The target was the S1 motif domain of translation initiation factor 2 subunit alpha from Saccharolobus islandicus.

Target sequence: GEILIATVKQVFDYGSYVTLDEYGGLQAFLPWSEVSSKWVKNIRDVLKENRKVVVKVIRVDRRKGTVDVSLK

Starting minibinder sequence: GSMREALERILRRAREAVERGDEEVVFEDELGYDIRLNPRKVVEVLEEYLASGLSAEEMKKLLGPEEVAILGFAIEEAKRIVAQQ

Predicted starting complex, target first:
Amino acid sequence: GEILIATVKQVFDYGSYVTLDEYGGLQAFLPWSEVSSKWVKNIRDVLKENRKVVVKVIRVDRRKGTVDVSLK
Amino acid sequence: GSMREALERILRRAREAVERGDEEVVFEDELGYDIRLNPRKVVEVLEEYLASGLSAEEMKKLLGPEEVAILGFAIEEAKRIVAQQ
Repeated sequence: GEILIATVKQVFDYGSYVTLDEYGGLQAFLPWSEVSSKWVKNIRDVLKENRKVVVKVIRVDRRKGTVDVSLK
Repeated sequence: GSMREALERILRRAREAVERGDEEVVFEDELGYDIRLNPRKVVEVLEEYLASGLSAEEMKKLLGPEEVAILGFAIEEAKRIVAQQ
């Protein structure tokens, strides 16, 4: 549930890699399903590289060192 | 082709997940992130795509949002599989 500022780094049809500004640029993944509560066909209409977004951490996998985030 | 074979491997994994009754089929991307997909939707999208003869871009115009994400992922995953051979 932590709310953070992230910077969009790369956008795919299925999600986006972002960096968490408040954690020294730690990389996280934003799944497509977590971009909007509303129907969005083209994720690139919502997310642009180098734009800042407010995200919430939804999953941390310490074994793999991965973090998933959400815009919802 | 190699892309077709890679897509068929992805489809087979999704079919197996459907047979097991799994709510998700999980793929790991090259950076270690888990990509969690609805296996019934993966089967539906890839069967339609492989039968269609359309390019991925043409097919995406015919698909809804979840299905676009699925096809986009499958193409990227298939490329990764091919590149590792």

All structures and outcomes described here were computed, and none has been checked by experiment.

I read A69->L as a large predicted loss of affinity against the starting design, the first incumbent. A69, on binder helix 4, had rested against the target's Y14 and W32. The variant could not be placed reliably, so I can only infer that leucine fitted poorly beside those rings.

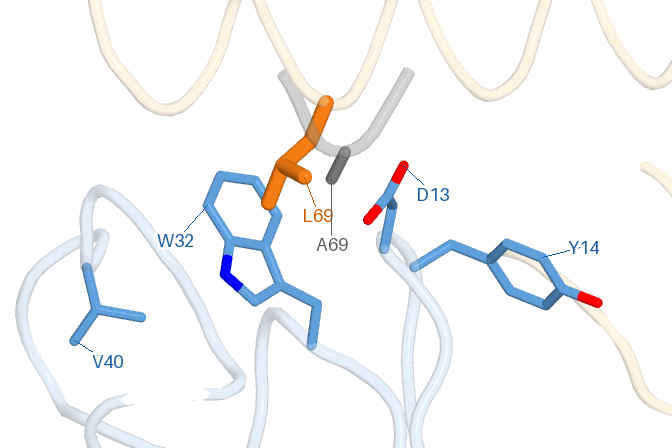
A69->L, with the old side chain in gray, the new one in orange, and target D13, Y14, W32 and V40 in blue. Each close-up shows one of several predicted models, with close polar atoms joined by dashes; the description keeps to bonds found in a majority of the models.

With D34->E, predicted affinity stayed flat, and the edit was not kept. On binder strand 2, glutamate preserved the salt bridge to target K64 and avoided aspartate's close approach to target D61. Any relief may have been offset by the loss of backbone hydrogen bonds from binder G32 and K60.

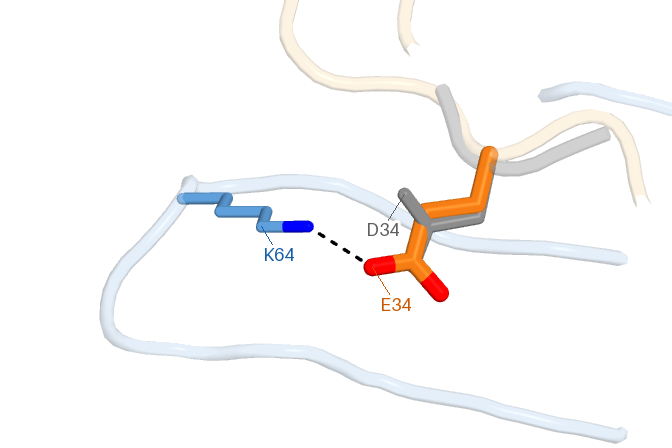
D34->E beside target K64.

The E66->Y variant was predicted to bind worse and was dropped. Tyrosine on helix 4 lay against target W32, as glutamate had, but binder K61 lost its backbone hydrogen bond to target K41, and binder P65 left target V40. The ring probably disturbed its neighbors without finding a new partner.

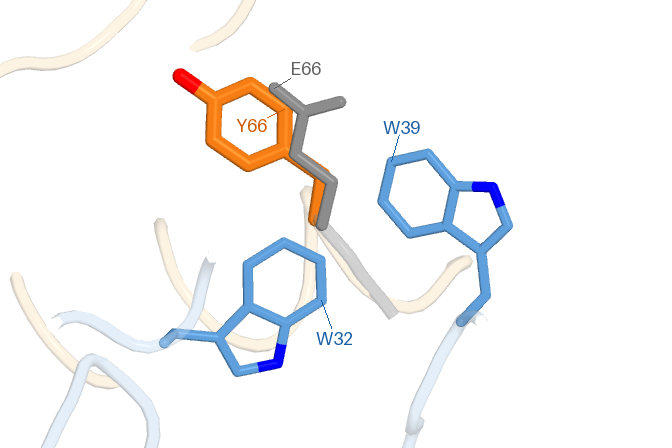
E66->Y with target W32 and W39.

Modelled binding after Y33->F/E66->L was far worse than the incumbent's. Y33, on binder strand 2, had lain against target Y17, A28, F29 and T66 and hydrogen-bonded to the backbone of Q27. The edits removed its hydroxyl and the charge beside target W32, but with no dependable model of the complex I could not apportion the damage.

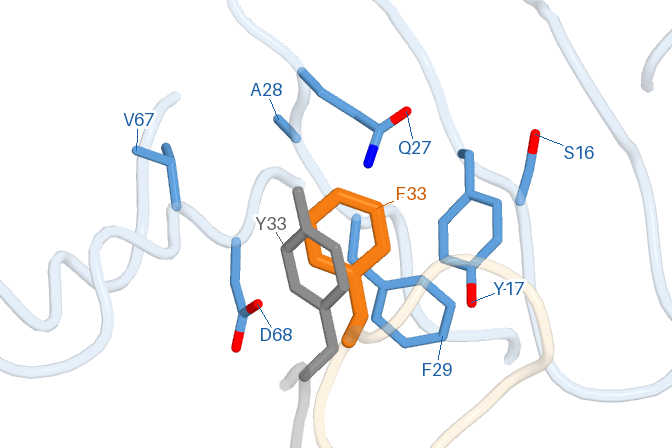
Y33->F, with the variant superposed on the earlier design's pose, near target Y17, Q27, A28 and F29.

Applied to the incumbent, Y33->W/A69->V was predicted to weaken binding. Tryptophan covered much the same patch as tyrosine, hydrogen-bonding to the target backbone at V67 instead of Q27, and valine still met target Y14 and W32. However, binder K61, P65 and E66 lost contacts with target K41, V40 and W32, respectively. Extra bulk at either site may have nudged that stretch away.

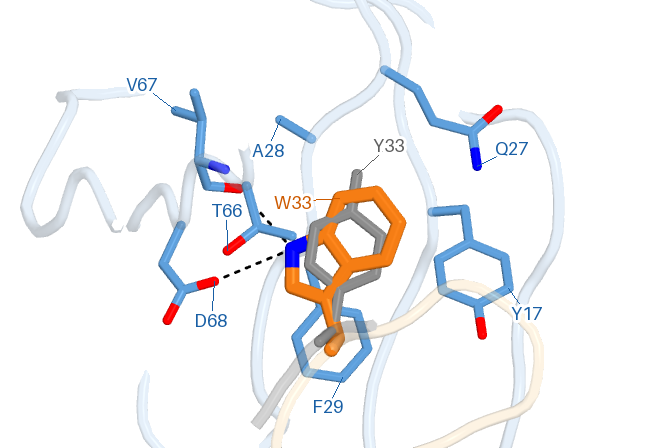
Y33->W among target Y17, Q27, F29, T66 and V67.

My reading of L62->K was a gain in predicted affinity, and this variant became the incumbent. Leucine on binder helix 3 had made no lasting contact, and lysine only grazed target K41. The benefit may have been indirect, since binder Y33, V68 and E76 picked up packing against target V67, D13 and F12, respectively.

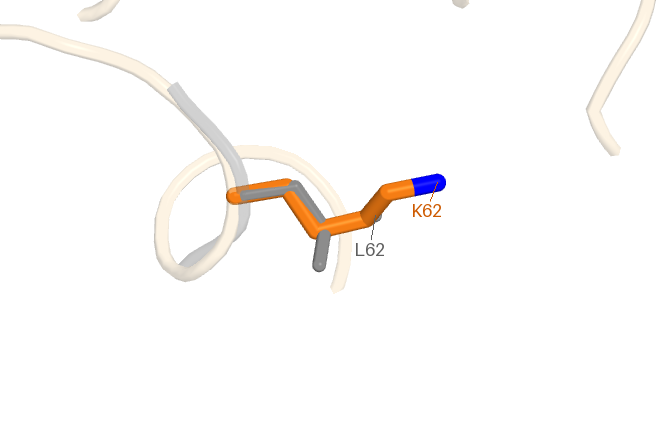
L62->K, with no target residue near enough to be drawn.

Computed affinity held level with D34->Y/K60->E, so the incumbent stood. Tyrosine exchanged the salt bridge to target K64 for packing against it. On helix 3, glutamate turned a salt bridge with target D13 into a meeting of like charges, while keeping the backbone hydrogen bond to target K41. Neither salt bridge seemed essential, though the edits could have offset each other.

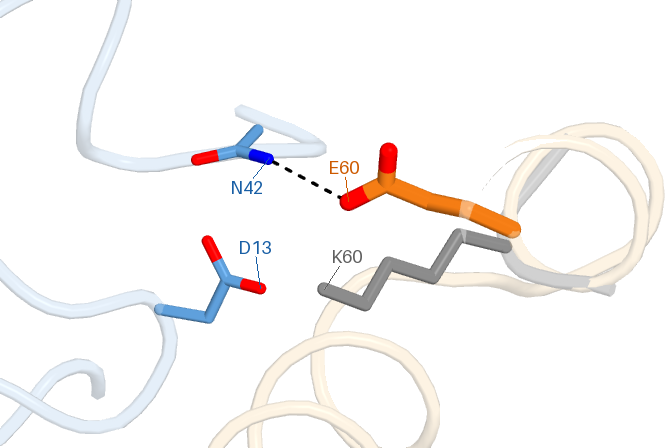
K60->E near target D13 and N42.

The L31->F/L37->F variant was expected to bind better and became the incumbent. In the binder's loop, F31 took over leucine's contact with target Y17. On strand 2, F37 brushed target Y14 and W32, where leucine had made no consistent contact, and binder Y33 gained packing on target Q27. Aromatic rings plausibly suited this aromatic surface, but this variant alone could not separate the edits.

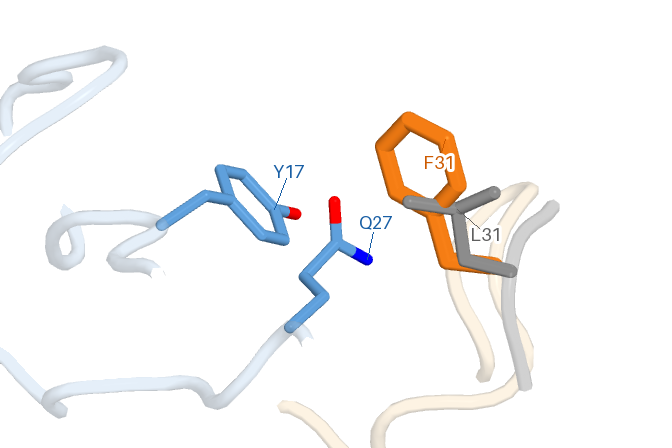
L31->F beside target Y17 and Q27.

After I35->W, predicted binding fell far below the incumbent's. Isoleucine on strand 2 had sat against target Y14 and F29, and the variant had no convincing bound arrangement. I suspect the indole was too large for that space.

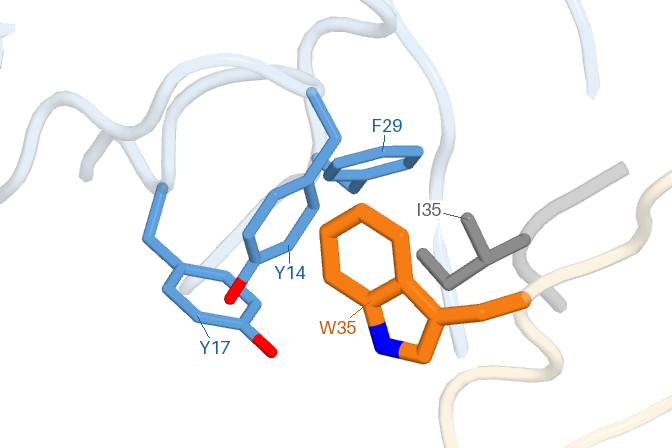
I35->W with target Y14, Y17 and F29.

Introducing D34->G/L63->V strongly disfavored modelled binding. Binder D34 had paired with target K64, and L63, in a loop, had made a backbone hydrogen bond to target K41. No trustworthy placement emerged. Glycine might have loosened the strand, or branched valine might have strained the loop.

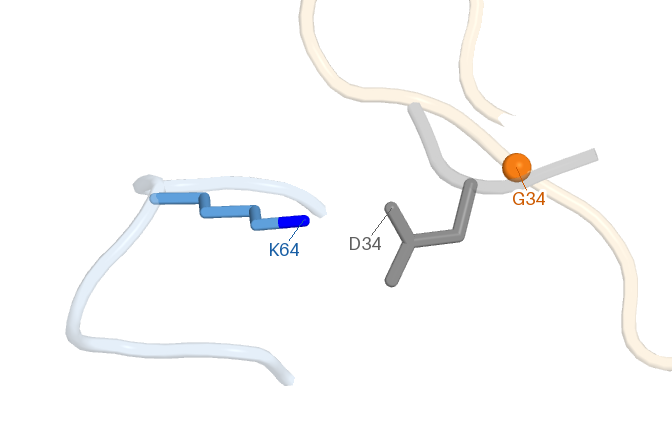
D34->G next to target K64.

I read Y33->T as making no real difference to predicted affinity, and it was not carried forward. Threonine retained target F29 but gave up tyrosine's packing on target Y17, Q27, A28 and T66, along with its hydrogen bonds to the target backbone. The contacts did not explain why this cost so little.

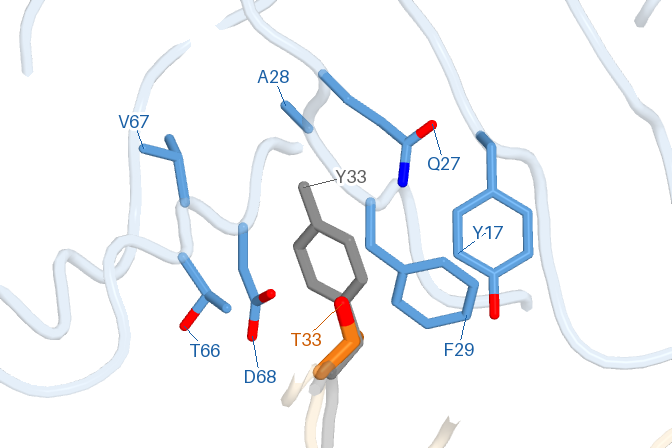
Y33->T among target Y17, Q27, A28, F29 and T66.

Predicted affinity was essentially unchanged by G64->K, and the incumbent stayed. The binder's loop glycine had only skimmed target W39, and lysine found no regular partner, suggesting a position at the margin of the interface.

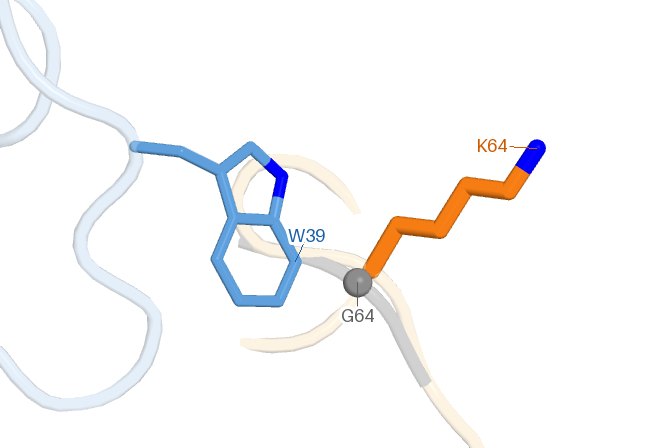
G64->K near target W39.

The Y33->T/K61->Y variant brought no clear predicted gain or loss and was set aside. Threonine again kept only target F29. Tyrosine on helix 3 preserved lysine's backbone hydrogen bond to target K41, which made sense for an interaction that need not depend on the side chain.

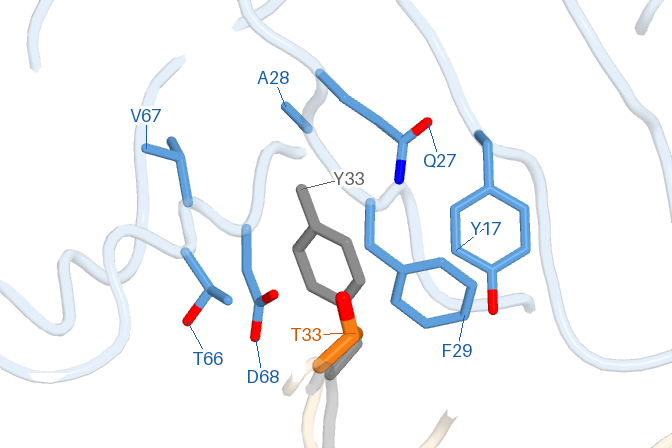
Y33->T with target Y17, F29, T66, V67 and D68.

Computed binding after M59->Y/P65->M was on par with the incumbent's, and neither edit was retained. Binder position 59 had no persistent target contact either way. On helix 4, methionine kept proline's contacts with target W32 and K41 but traded W39 and V40 for I43. Binder F37 gained packing on target W32, while binder K60 and L63 lost backbone hydrogen bonds to target K41, perhaps an even exchange.

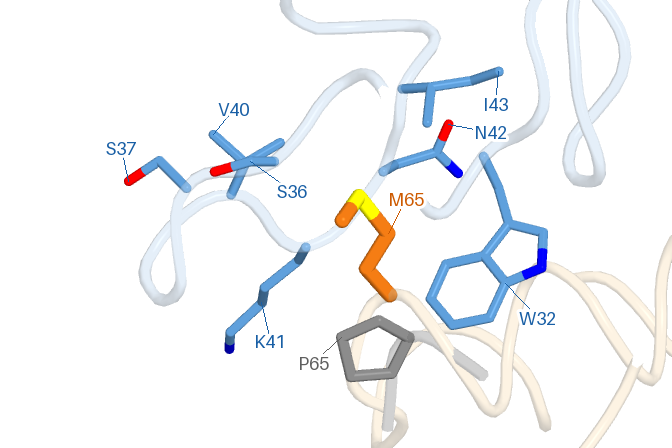
P65->M with target W32, V40, K41 and I43.

Applied to the incumbent, D29->L favored predicted binding and was carried forward. Aspartate on binder strand 1 had touched and hydrogen-bonded to target Y17, whereas leucine lay against target Y14 and F29. Binder F31 now reached target Q27, binder Y33 hydrogen-bonded to the backbone of target V67, and binder F37 settled on target W32, although binder I35 left target Y14. Covering aromatic rings with a nonpolar side chain was probably worth more than the lost hydrogen bond.

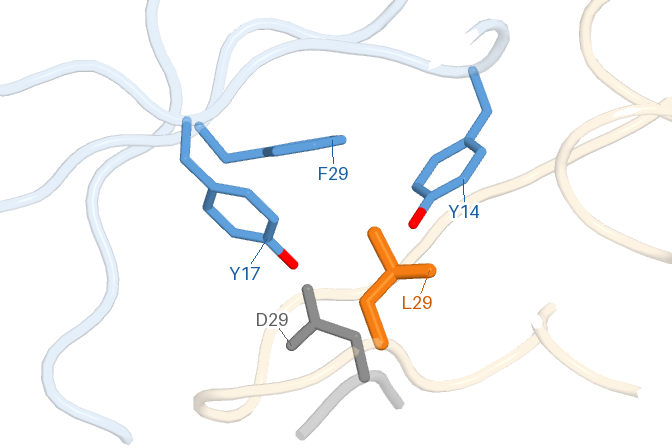
D29->L with target Y14, Y17 and F29.

I took the reversion F37->L to be a loss in predicted affinity. Phenylalanine had rested on target W32, which leucine failed to hold, and binder I35 shifted from target F29 to Y14. This argued that the ring at 37 contributed in its own right, at least in this background.

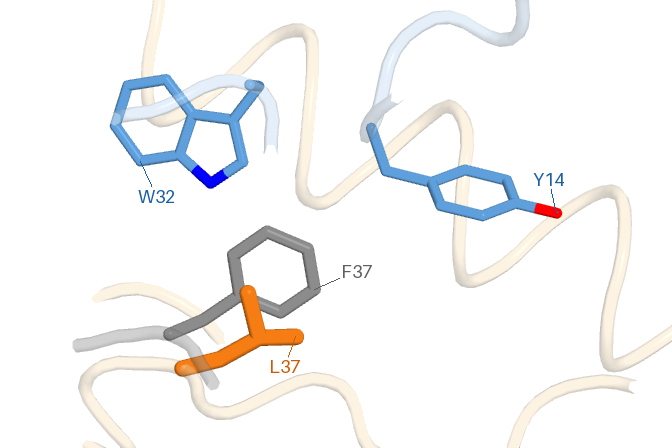
F37->L beside target Y14 and W32.

With A69->M, computed affinity went down. Methionine met target Y14 and W32 just as alanine had, but binder I35, F37 and K61 lost their contacts with target F29, W32 and K41, respectively. Crowding seemed likely, and would also fit the earlier leucine and valine variants.

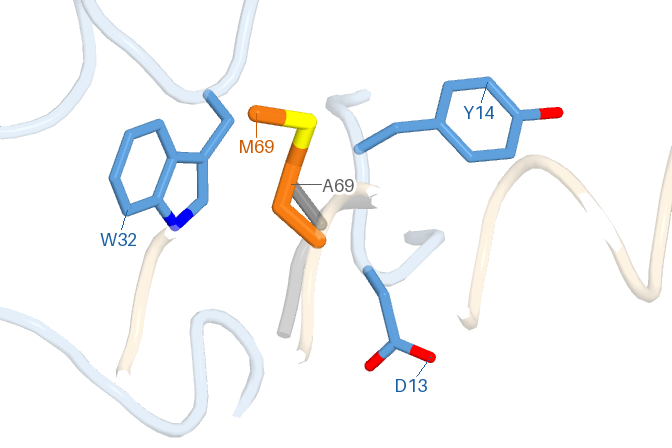
A69->M with target D13, Y14 and W32.

The Y33->V variant was dropped, with weaker binding predicted. Valine kept target Y17 and F29 but lost A28, T66, V67 and D68, as well as the hydrogen bonds to the target backbone. Size alone could not explain this, since threonine had been tolerated. A hydroxyl may have mattered, or tyrosine may have become more valuable after D29->L.

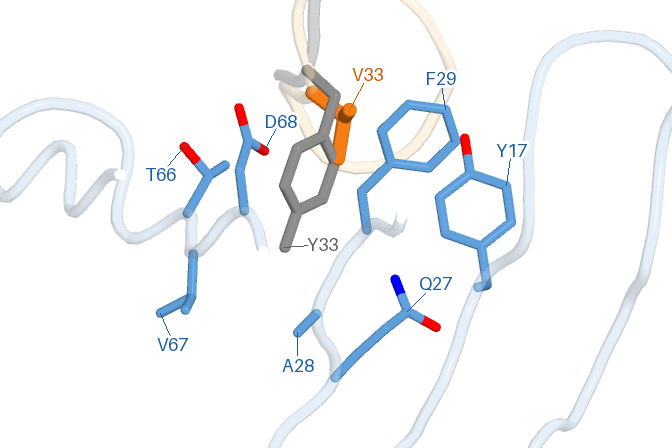
Y33->V among target Y17, Q27, F29, V67 and D68.

The best design overall carried D29->L/L31->F/L37->F/L62->K. It was predicted to bind far better than the start, with a confidently modelled interface.

Final sequence: GSMREALERILRRAREAVERGDEEVVFELEFGYDIRFNPRKVVEVLEEYLASGLSAEEMKKKLGPEEVAILGFAIEEAKRIVAQQ

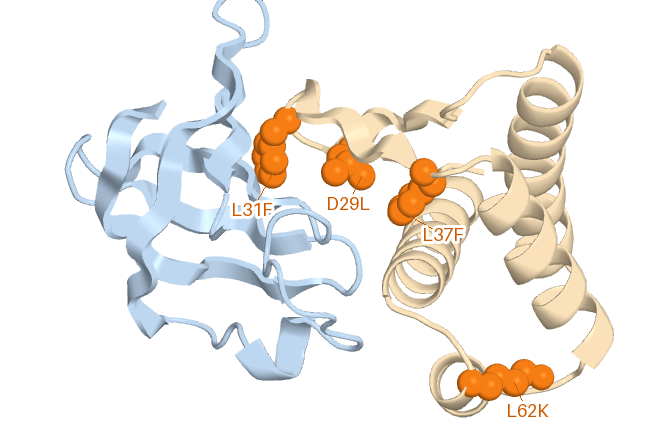
The final complex, with the target in pale blue, the binder in pale orange, and side chains that differ from the start as orange spheres.

The predictions favored nonpolar cover for the target's aromatic Y14, Y17, F29 and W32. On the binder's strands and their connecting loop, that meant leucine at 29, isoleucine at 35 and phenylalanine at 37, with phenylalanine at 31 plausible but never tested alone. Binder Y33 spread widely and hydrogen-bonded to the target backbone, though threonine sufficed in an earlier background. On helix 4, the predictions favored a small alanine at 69 and glutamate over tyrosine at 66, with binder P65, V68, F73 and E76 completing the packing. Lysine at binder position 62 helped, apparently indirectly, while the salt bridges from 34 and 60 looked replaceable.

The predictions argued against anything larger than alanine at binder position 69, tryptophan at 35, leucine at 37 and valine at 33. They also disfavored Y33->F/E66->L, Y33->W/A69->V and D34->G/L63->V as pairs. Added bulk seemed to pay where it reached an uncovered target ring without displacing the binder's neighboring contacts.